# Recognition of a restriction endonuclease S subunit by a helical minibinder

The starting design was a 69-residue minibinder modelled against restriction endonuclease subunit S from Lactobacillaceae, possibly a single domain of that protein.

Target sequence: MTKYKLGDVLTIIMDYRGKTPKKLGLDWTEDKNDIVALSAKNLKNGELINLDKSHYGNSVLYNKWMKDGDISVGDILMTSEAPLGELFLVDKPIKAILSQRVFLLRPNDSIVLPWYLYFYMSSKNFQNRLNRRATGTTVIGIKQKELRNIEIELPSLSIQKNIVRKLVPIGKKIEINKEINANLA

Starting binder: MTKEEMIEVLKILVKILQDQKISNKEAAEELIKELEEEIKENDDGLDEDEKKLAKAFLKELKEYFKEKQ

In silico complex, binder last:
Amino acid sequence: MTKYKLGDVLTIIMDYRGKTPKKLGLDWTEDKNDIVALSAKNLKNGELINLDKSHYGNSVLYNKWMKDGDISVGDILMTSEAPLGELFLVDKPIKAILSQRVFLLRPNDSIVLPWYLYFYMSSKNFQNRLNRRATGTTVIGIKQKELRNIEIELPSLSIQKNIVRKLVPIGKKIEINKEINANLA
Amino acid sequence: MTKEEMIEVLKILVKILQDQKISNKEAAEELIKELEEEIKENDDGLDEDEKKLAKAFLKELKEYFKEKQ
Repeated sequence: MTKYKLGDVLTIIMDYRGKTPKKLGLDWTEDKNDIVALSAKNLKNGELINLDKSHYGNSVLYNKWMKDGDISVGDILMTSEAPLGELFLVDKPIKAILSQRVFLLRPNDSIVLPWYLYFYMSSKNFQNRLNRRATGTTVIGIKQKELRNIEIELPSLSIQKNIVRKLVPIGKKIEINKEINANLA
Repeated sequence: MTKEEMIEVLKILVKILQDQKISNKEAAEELIKELEEEIKENDDGLDEDEKKLAKAFLKELKEYFKEKQ
């Protein structure tokens, strides 16, 4: 096990807190054929939900908003507040505007595999550490600086690869079962 | 993989699976079977204490998934 700060195992964090279309001289189009804006309400139980209730913007807004680049496969989205710590791993290509109260975390795959970091951050231990660094009186959240400073311990990439190889198929089977159960409800 | 790596993998898997409350029976049975085969393949490289520890981790996984049926 090697100790890291979370910020030191990431190549980029995207955090567009406080950005709005009006600050860019633009508006949402609200056309569902346009680009969805993801916010904290869209992340739950490892899935994207409530896309029908999201804002939508055109490509001009997207290009001005997403100044740090596109969302890539292997990126981890995390809610920064309301609630804090909901996670989504991008496992297939998606085009979206990263809106309010969502971090995008890009793992450095020379240090940590995206799926391994996703499982690590989903752990009770990590979630407790995340909440201890949270601030606020009414809505509890975390600032990017505090998120970067969370200490983590990672095994070698060889061990990470072995674990991911075993767990990813199990995680995919769990997602299928959740869809079946939701449809039956 | 080495015996040290196999034990480390088992420890990490137990912790992750317990924390994430994974309950898919078919996936759990496939994982348990794979882990049993890996322990058997490394049997000559493990001392008696290491075998006991590996079996204890595997037993813990089996009991966890049995309760989730």

The binder's first helix laid Val9, Ile12, Leu13 and Ile16 along a surface formed largely by the target's Ile159, Ile163 and Leu167. In the following loop, binder Asp19 hydrogen-bonded to the backbone of target Lys124. The second helix brought Leu31 against target Lys166 and Ile170, while its Glu30 and Glu38 formed salt bridges with target Lys173 and Lys166, respectively.

All structures and effects on binding were computed, not measured. Each step altered the reference, the best design up to that point, and was compared with it.

## 1. Positions 5, 12 and 19

Arginine in place of Glu5, leucine in place of Ile12 and glutamate in place of Asp19 were predicted to diminish binding. In the reference, Glu5 had met target Ile159, Ile12 had rested against Met1, Pro155 and Ile163, and Asp19 had held the Lys124 backbone. The variant could not be placed reliably, leaving the cause unclear, and was set aside.

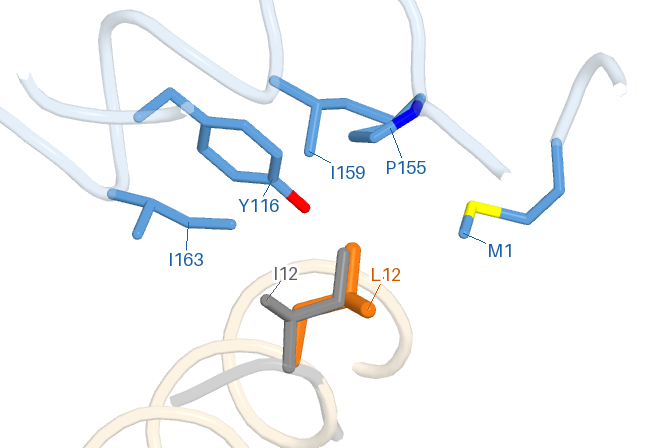
Leucine (orange) in place of binder Ile12 (gray), with target residues including Met1, Pro155 and Ile163 in blue. Each close-up shows one of several predicted models, with close polar atoms joined by dashes; only those that persist from model to model count as bonds in the text.

## 2. Position 20

Methionine in place of Gln20 was predicted to boost binding. The glutamine had only grazed target Phe119 and Ser122, whereas methionine settled against Phe119, Leu167 and Ile170. A flexible, nonpolar side chain probably suited this hydrophobic patch better than an amide did. Binder Val9 also gained contact with target Lys166, and Ile16 with Tyr116, although Asp19 lost its hydrogen bond. This design became the reference.

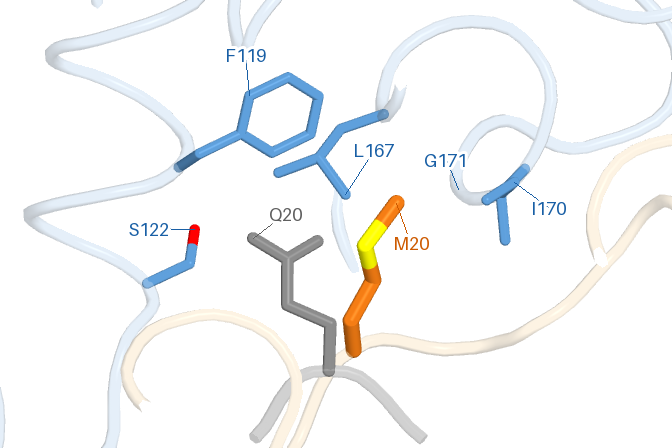
Methionine in place of binder Gln20, near target Phe119, Leu167 and Ile170.

## 3. Positions 21, 24, 31 and 65

Phenylalanine in place of Lys21, tyrosine in place of Asn24, methionine in place of Leu31 and isoleucine in place of Phe65 were predicted to diminish binding sharply. Of the original residues, only Leu31 had made substantial contact, with target Lys166 and Ile170. No dependable arrangement emerged to explain the loss, and the reference stood.

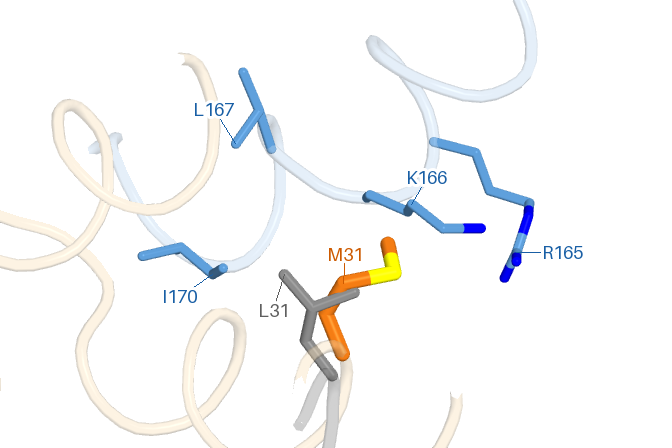
Methionine in place of binder Leu31, overlaid on the earlier pose beside target Lys166 and Ile170.

## 4. Position 9

Isoleucine in place of Val9 left predicted binding essentially unchanged. Valine had touched target Ile159, Asn162, Ile163 and Lys166, while isoleucine retained only Asn162 and Ile163. The extra carbon brought no evident benefit, and valine stayed.

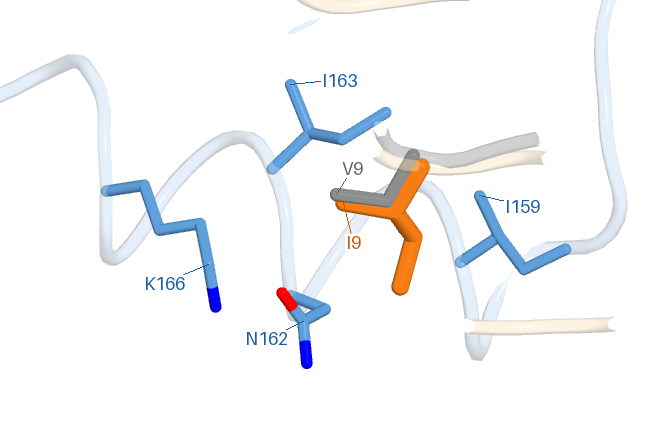
Isoleucine in place of binder Val9, among target Ile159, Asn162, Ile163 and Lys166.

## 5. Positions 12, 13, 16 and 21

With methionine in place of Ile12, valine in place of Leu13, tyrosine in place of Ile16 and isoleucine in place of Lys21, predicted binding diminished greatly. The three helical residues had together covered target Tyr116, Phe119, Ile163 and Leu167. Reshaping them all may have spoiled a close fit, though the variant's position was too uncertain to tell. It was discarded.

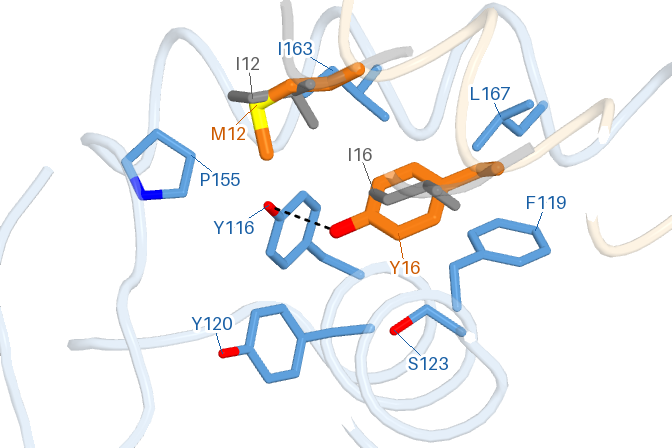
Tyrosine in place of binder Ile16 and methionine in place of Ile12, near target Tyr116, Phe119 and Ile163.

## 6. Position 19

Alanine in place of Asp19 was predicted to diminish binding. Aspartate had lain against target Lys124, whereas alanine touched Ser123 instead. The cost may have come from losing a favorable neighboring charge or from a change in the loop's preferred shape. The reference kept its aspartate.

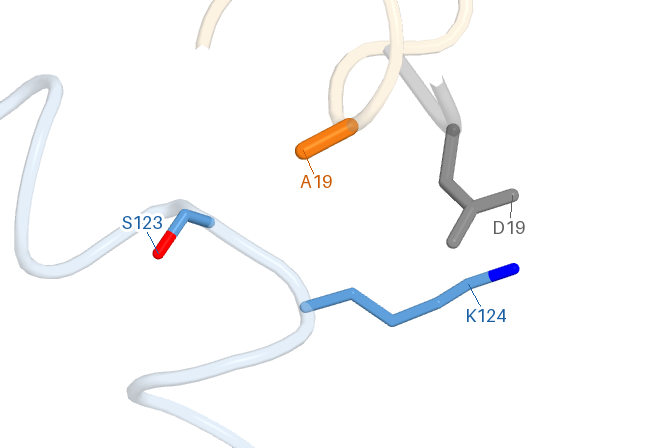
Alanine in place of binder Asp19 near target Ser123 and Lys124, with the old binder overlaid on the new pose.

## 7. Positions 15, 31, 43 and 69

A boost in predicted binding followed from leucine in place of Lys15, phenylalanine in place of Leu31, glutamate in place of Asp43 and aspartate in place of Gln69. Phenylalanine kept leucine's contacts with target Lys166 and Ile170 and added Leu167, suggesting that the broad ring covered this surface more fully. Position 15 still only brushed target Ser123, and positions 43 and 69 made no lasting contact.

Elsewhere, binder Asp19 formed a salt bridge with target Lys124, Asn24 reached Lys173 and Met20 traded Phe119 for Ser122, while Glu34 lost a salt bridge to Lys166. The ring was a plausible contributor but was not tested alone. All four substitutions entered the reference.

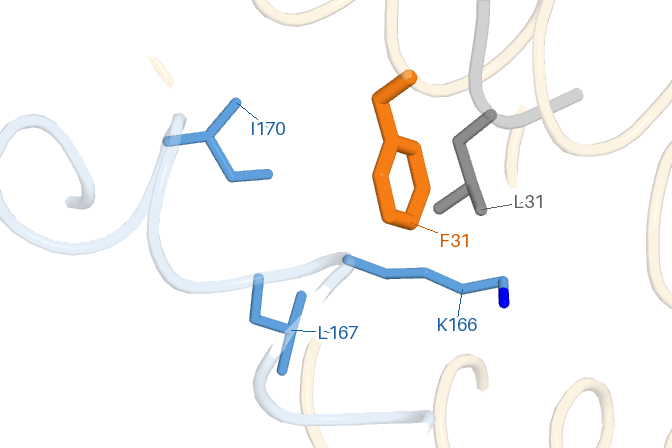
Phenylalanine in place of binder Leu31, beside target Lys166, Leu167 and Ile170.

## 8. Positions 8, 16, 17 and 22

Methionine in place of Glu8, histidine in place of Ile16, methionine in place of Leu17 and proline in place of Ile22 were predicted to diminish binding severely. Ile16 had contacted target Tyr116, Phe119 and Leu167, Leu17 had shared Leu167, and Ile22 had met Ile174. Polar histidine may have suited these nonpolar surroundings poorly, but no trustworthy complex was obtained. None of the substitutions was kept.

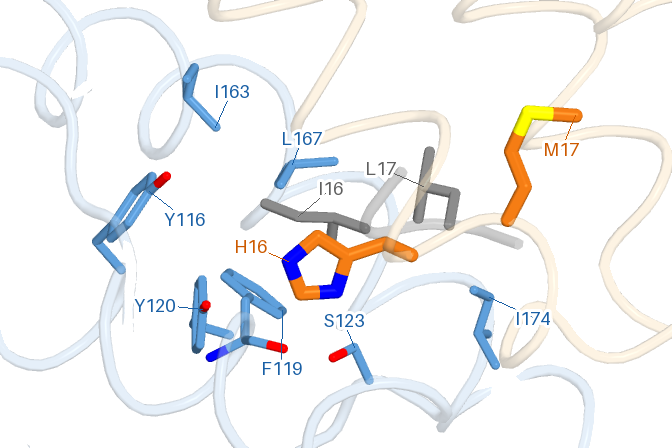
Histidine in place of binder Ile16 and methionine in place of Leu17, near target Tyr116, Phe119 and Leu167.

## 9. Positions 27, 28, 31 and 35

Predicted binding diminished steeply with proline in place of Ala27, glutamate in place of Ala28, tyrosine in place of Phe31 and glycine in place of Leu35. Phe31 and Leu35 had both leaned on target Lys166, but the variant found no convincing placement. Proline and glycine tend to destabilize helices and may have weakened the binder's second helix. The reference was retained.

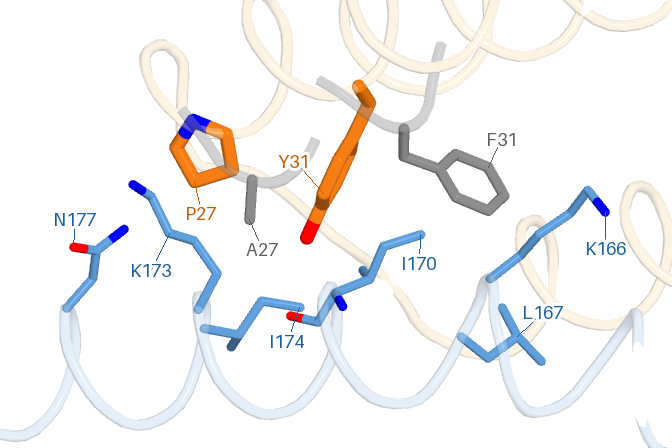
Tyrosine in place of binder Phe31 and proline in place of Ala27, near target Lys166, Leu167 and Ile170.

## 10. Position 9

Isoleucine in place of Val9, now in the updated reference, was predicted to diminish binding greatly and was rejected. It preserved contact with target Ile159, Asn162 and Ile163 but lost Lys166. That contact had also vanished in step 4 without penalty, so it did not explain the drop. The substitution's effect apparently depended on the rest of the binder.

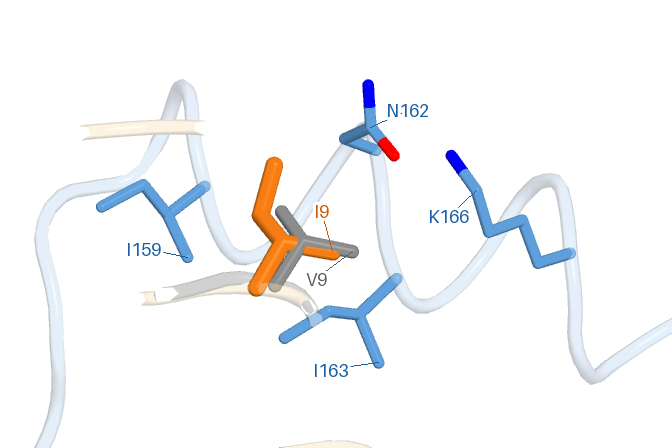
Isoleucine in place of binder Val9, with target Ile159, Asn162, Ile163 and Lys166.

## 11. Positions 9, 23 and 29

Together, isoleucine in place of Val9, proline in place of Ser23 and lysine in place of Glu29 were predicted to diminish binding substantially. Position 9 again lost target Lys166, proline gave up serine's hydrogen bond to the Lys173 backbone, and position 29 stayed clear of the target. Binder Met20 moved back to Phe119, and Lys21 gained a hydrogen bond to target Asn45. Given step 10, isoleucine alone could have accounted for the decline. The reference was unchanged.

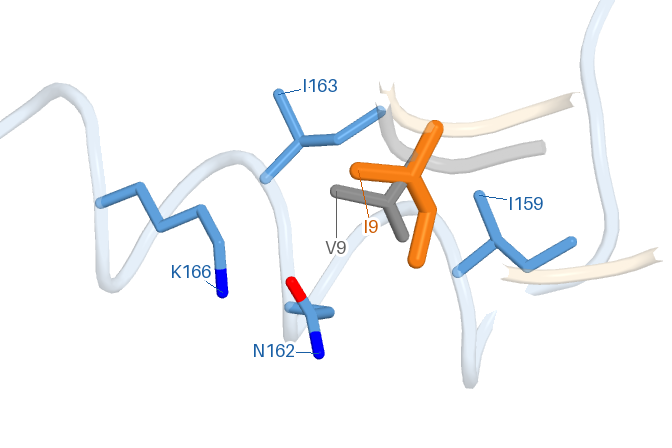
Isoleucine in place of binder Val9, facing target Ile159, Asn162, Ile163 and Lys166.

## 12. Positions 22, 23 and 68

Valine in place of Ile22, proline in place of Ser23 and glutamine in place of Lys68 greatly diminished predicted binding. Position 22 shifted from target Ile174 to Ile170, proline lay against Gly171 and Lys173 without serine's hydrogen bond, and position 68 remained outside the interface. Binder Asn24 exchanged Lys173 for the backbone of target Pro169, and Leu35 lost Lys166. The loop and second helix seemed to have settled less favorably, and the variant was dropped.

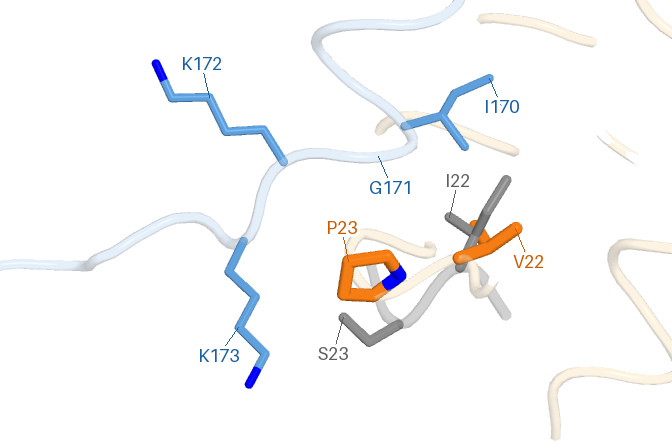
Proline in place of binder Ser23 and valine in place of Ile22 near target Ile170, Gly171 and Lys173, with the old binder overlaid on the new pose.

## 13. Positions 19, 24 and 42

Glycine in place of Asp19, aspartate in place of Asn24 and lysine in place of Asn42 were predicted to boost binding. Glycine surrendered the salt bridge to target Lys124 and, like position 42, made no persistent contact. Asp24 stayed against target Lys173, where a negative charge could have helped. Glycine may also have allowed a loop shape less accessible to alanine, but the contacts did not settle the cause. This variant became the reference.

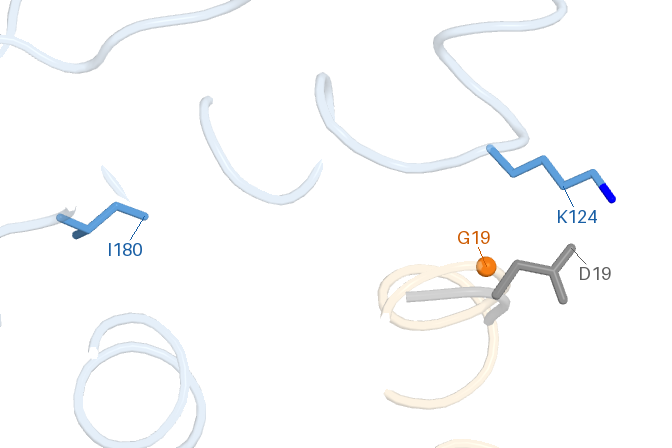
Glycine in place of binder Asp19, with target Lys124 and Ile180.

## 14. Position 23

Proline in place of Ser23 made no appreciable difference to predicted binding. The hydrogen bond to the backbone of target Lys173 disappeared, and proline made no steady contact of its own. That bond therefore seemed dispensable here, which cautioned against blaming proline alone for steps 11 and 12. Serine remained.

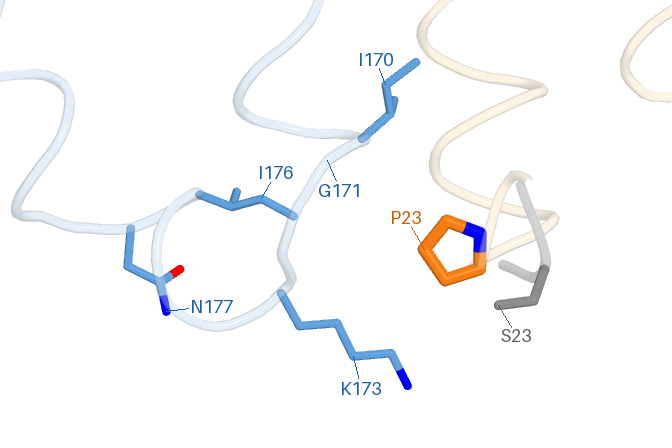
Proline in place of binder Ser23, near target Ile170, Gly171 and Lys173.

## 15. Positions 5, 9, 13 and 17

Serine in place of Glu5, glutamate in place of Val9, alanine in place of Leu13 and asparagine in place of Leu17 were predicted to diminish binding heavily. The original residues had lined target Ile159, Ile163 and Leu167. Making this face smaller and more polar probably removed much of its hydrophobic fit, and the variant could not be positioned with any certainty. The reference stood.

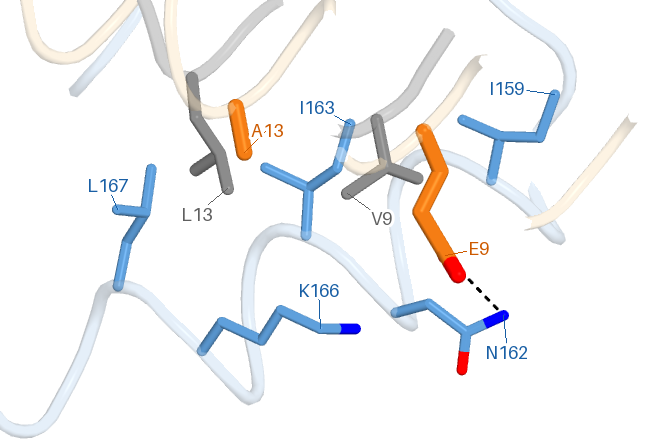
Glutamate in place of binder Val9 and alanine in place of Leu13, near target Ile159, Ile163 and Leu167.

## The resulting design

The best design came from step 13 and carried the substitutions of steps 2, 7 and 13. Its interface was modelled with confidence, and it was predicted to bind far better than the starting design.

Final binder: MTKEEMIEVLKILVLILQGMKISDKEAAEEFIKELEEEIKEKEDGLDEDEKKLAKAFLKELKEYFKEKD

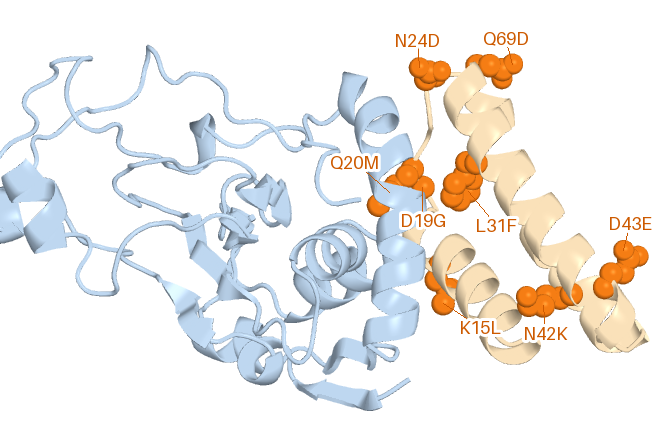
The final complex, with the target in pale blue, the binder in pale orange and side chains differing from the start as orange spheres.

## What the target wants from a binder

The predictions favored an aliphatic first-helix face, with Val9, Ile12, Leu13, Ile16 and Leu17 covering target Tyr116, Phe119, Ile159, Ile163 and Leu167. Methionine at binder position 20 was the only gain traced to a single substitution, although it finally rested against target Ser122. Phenylalanine at position 31 accompanied a further gain and spanned target Lys166, Leu167 and Ile170, with Ile22 and Leu35 flanking it on Ile170 and Lys166.

Acidic residues suited the basic rim in the final model, where binder Glu34 paired with target Arg165, Glu38 paired with Arg165 and Lys166, and Asp24 lay beside Lys173. Neither the salt bridge to Lys124 nor the hydrogen bond from Ser23 appeared essential.

The predictions argued against isoleucine at position 9 and alanine at position 19. They also disfavored combinations that reshaped the hydrophobic face, made it polar, or put proline and glycine into the second helix.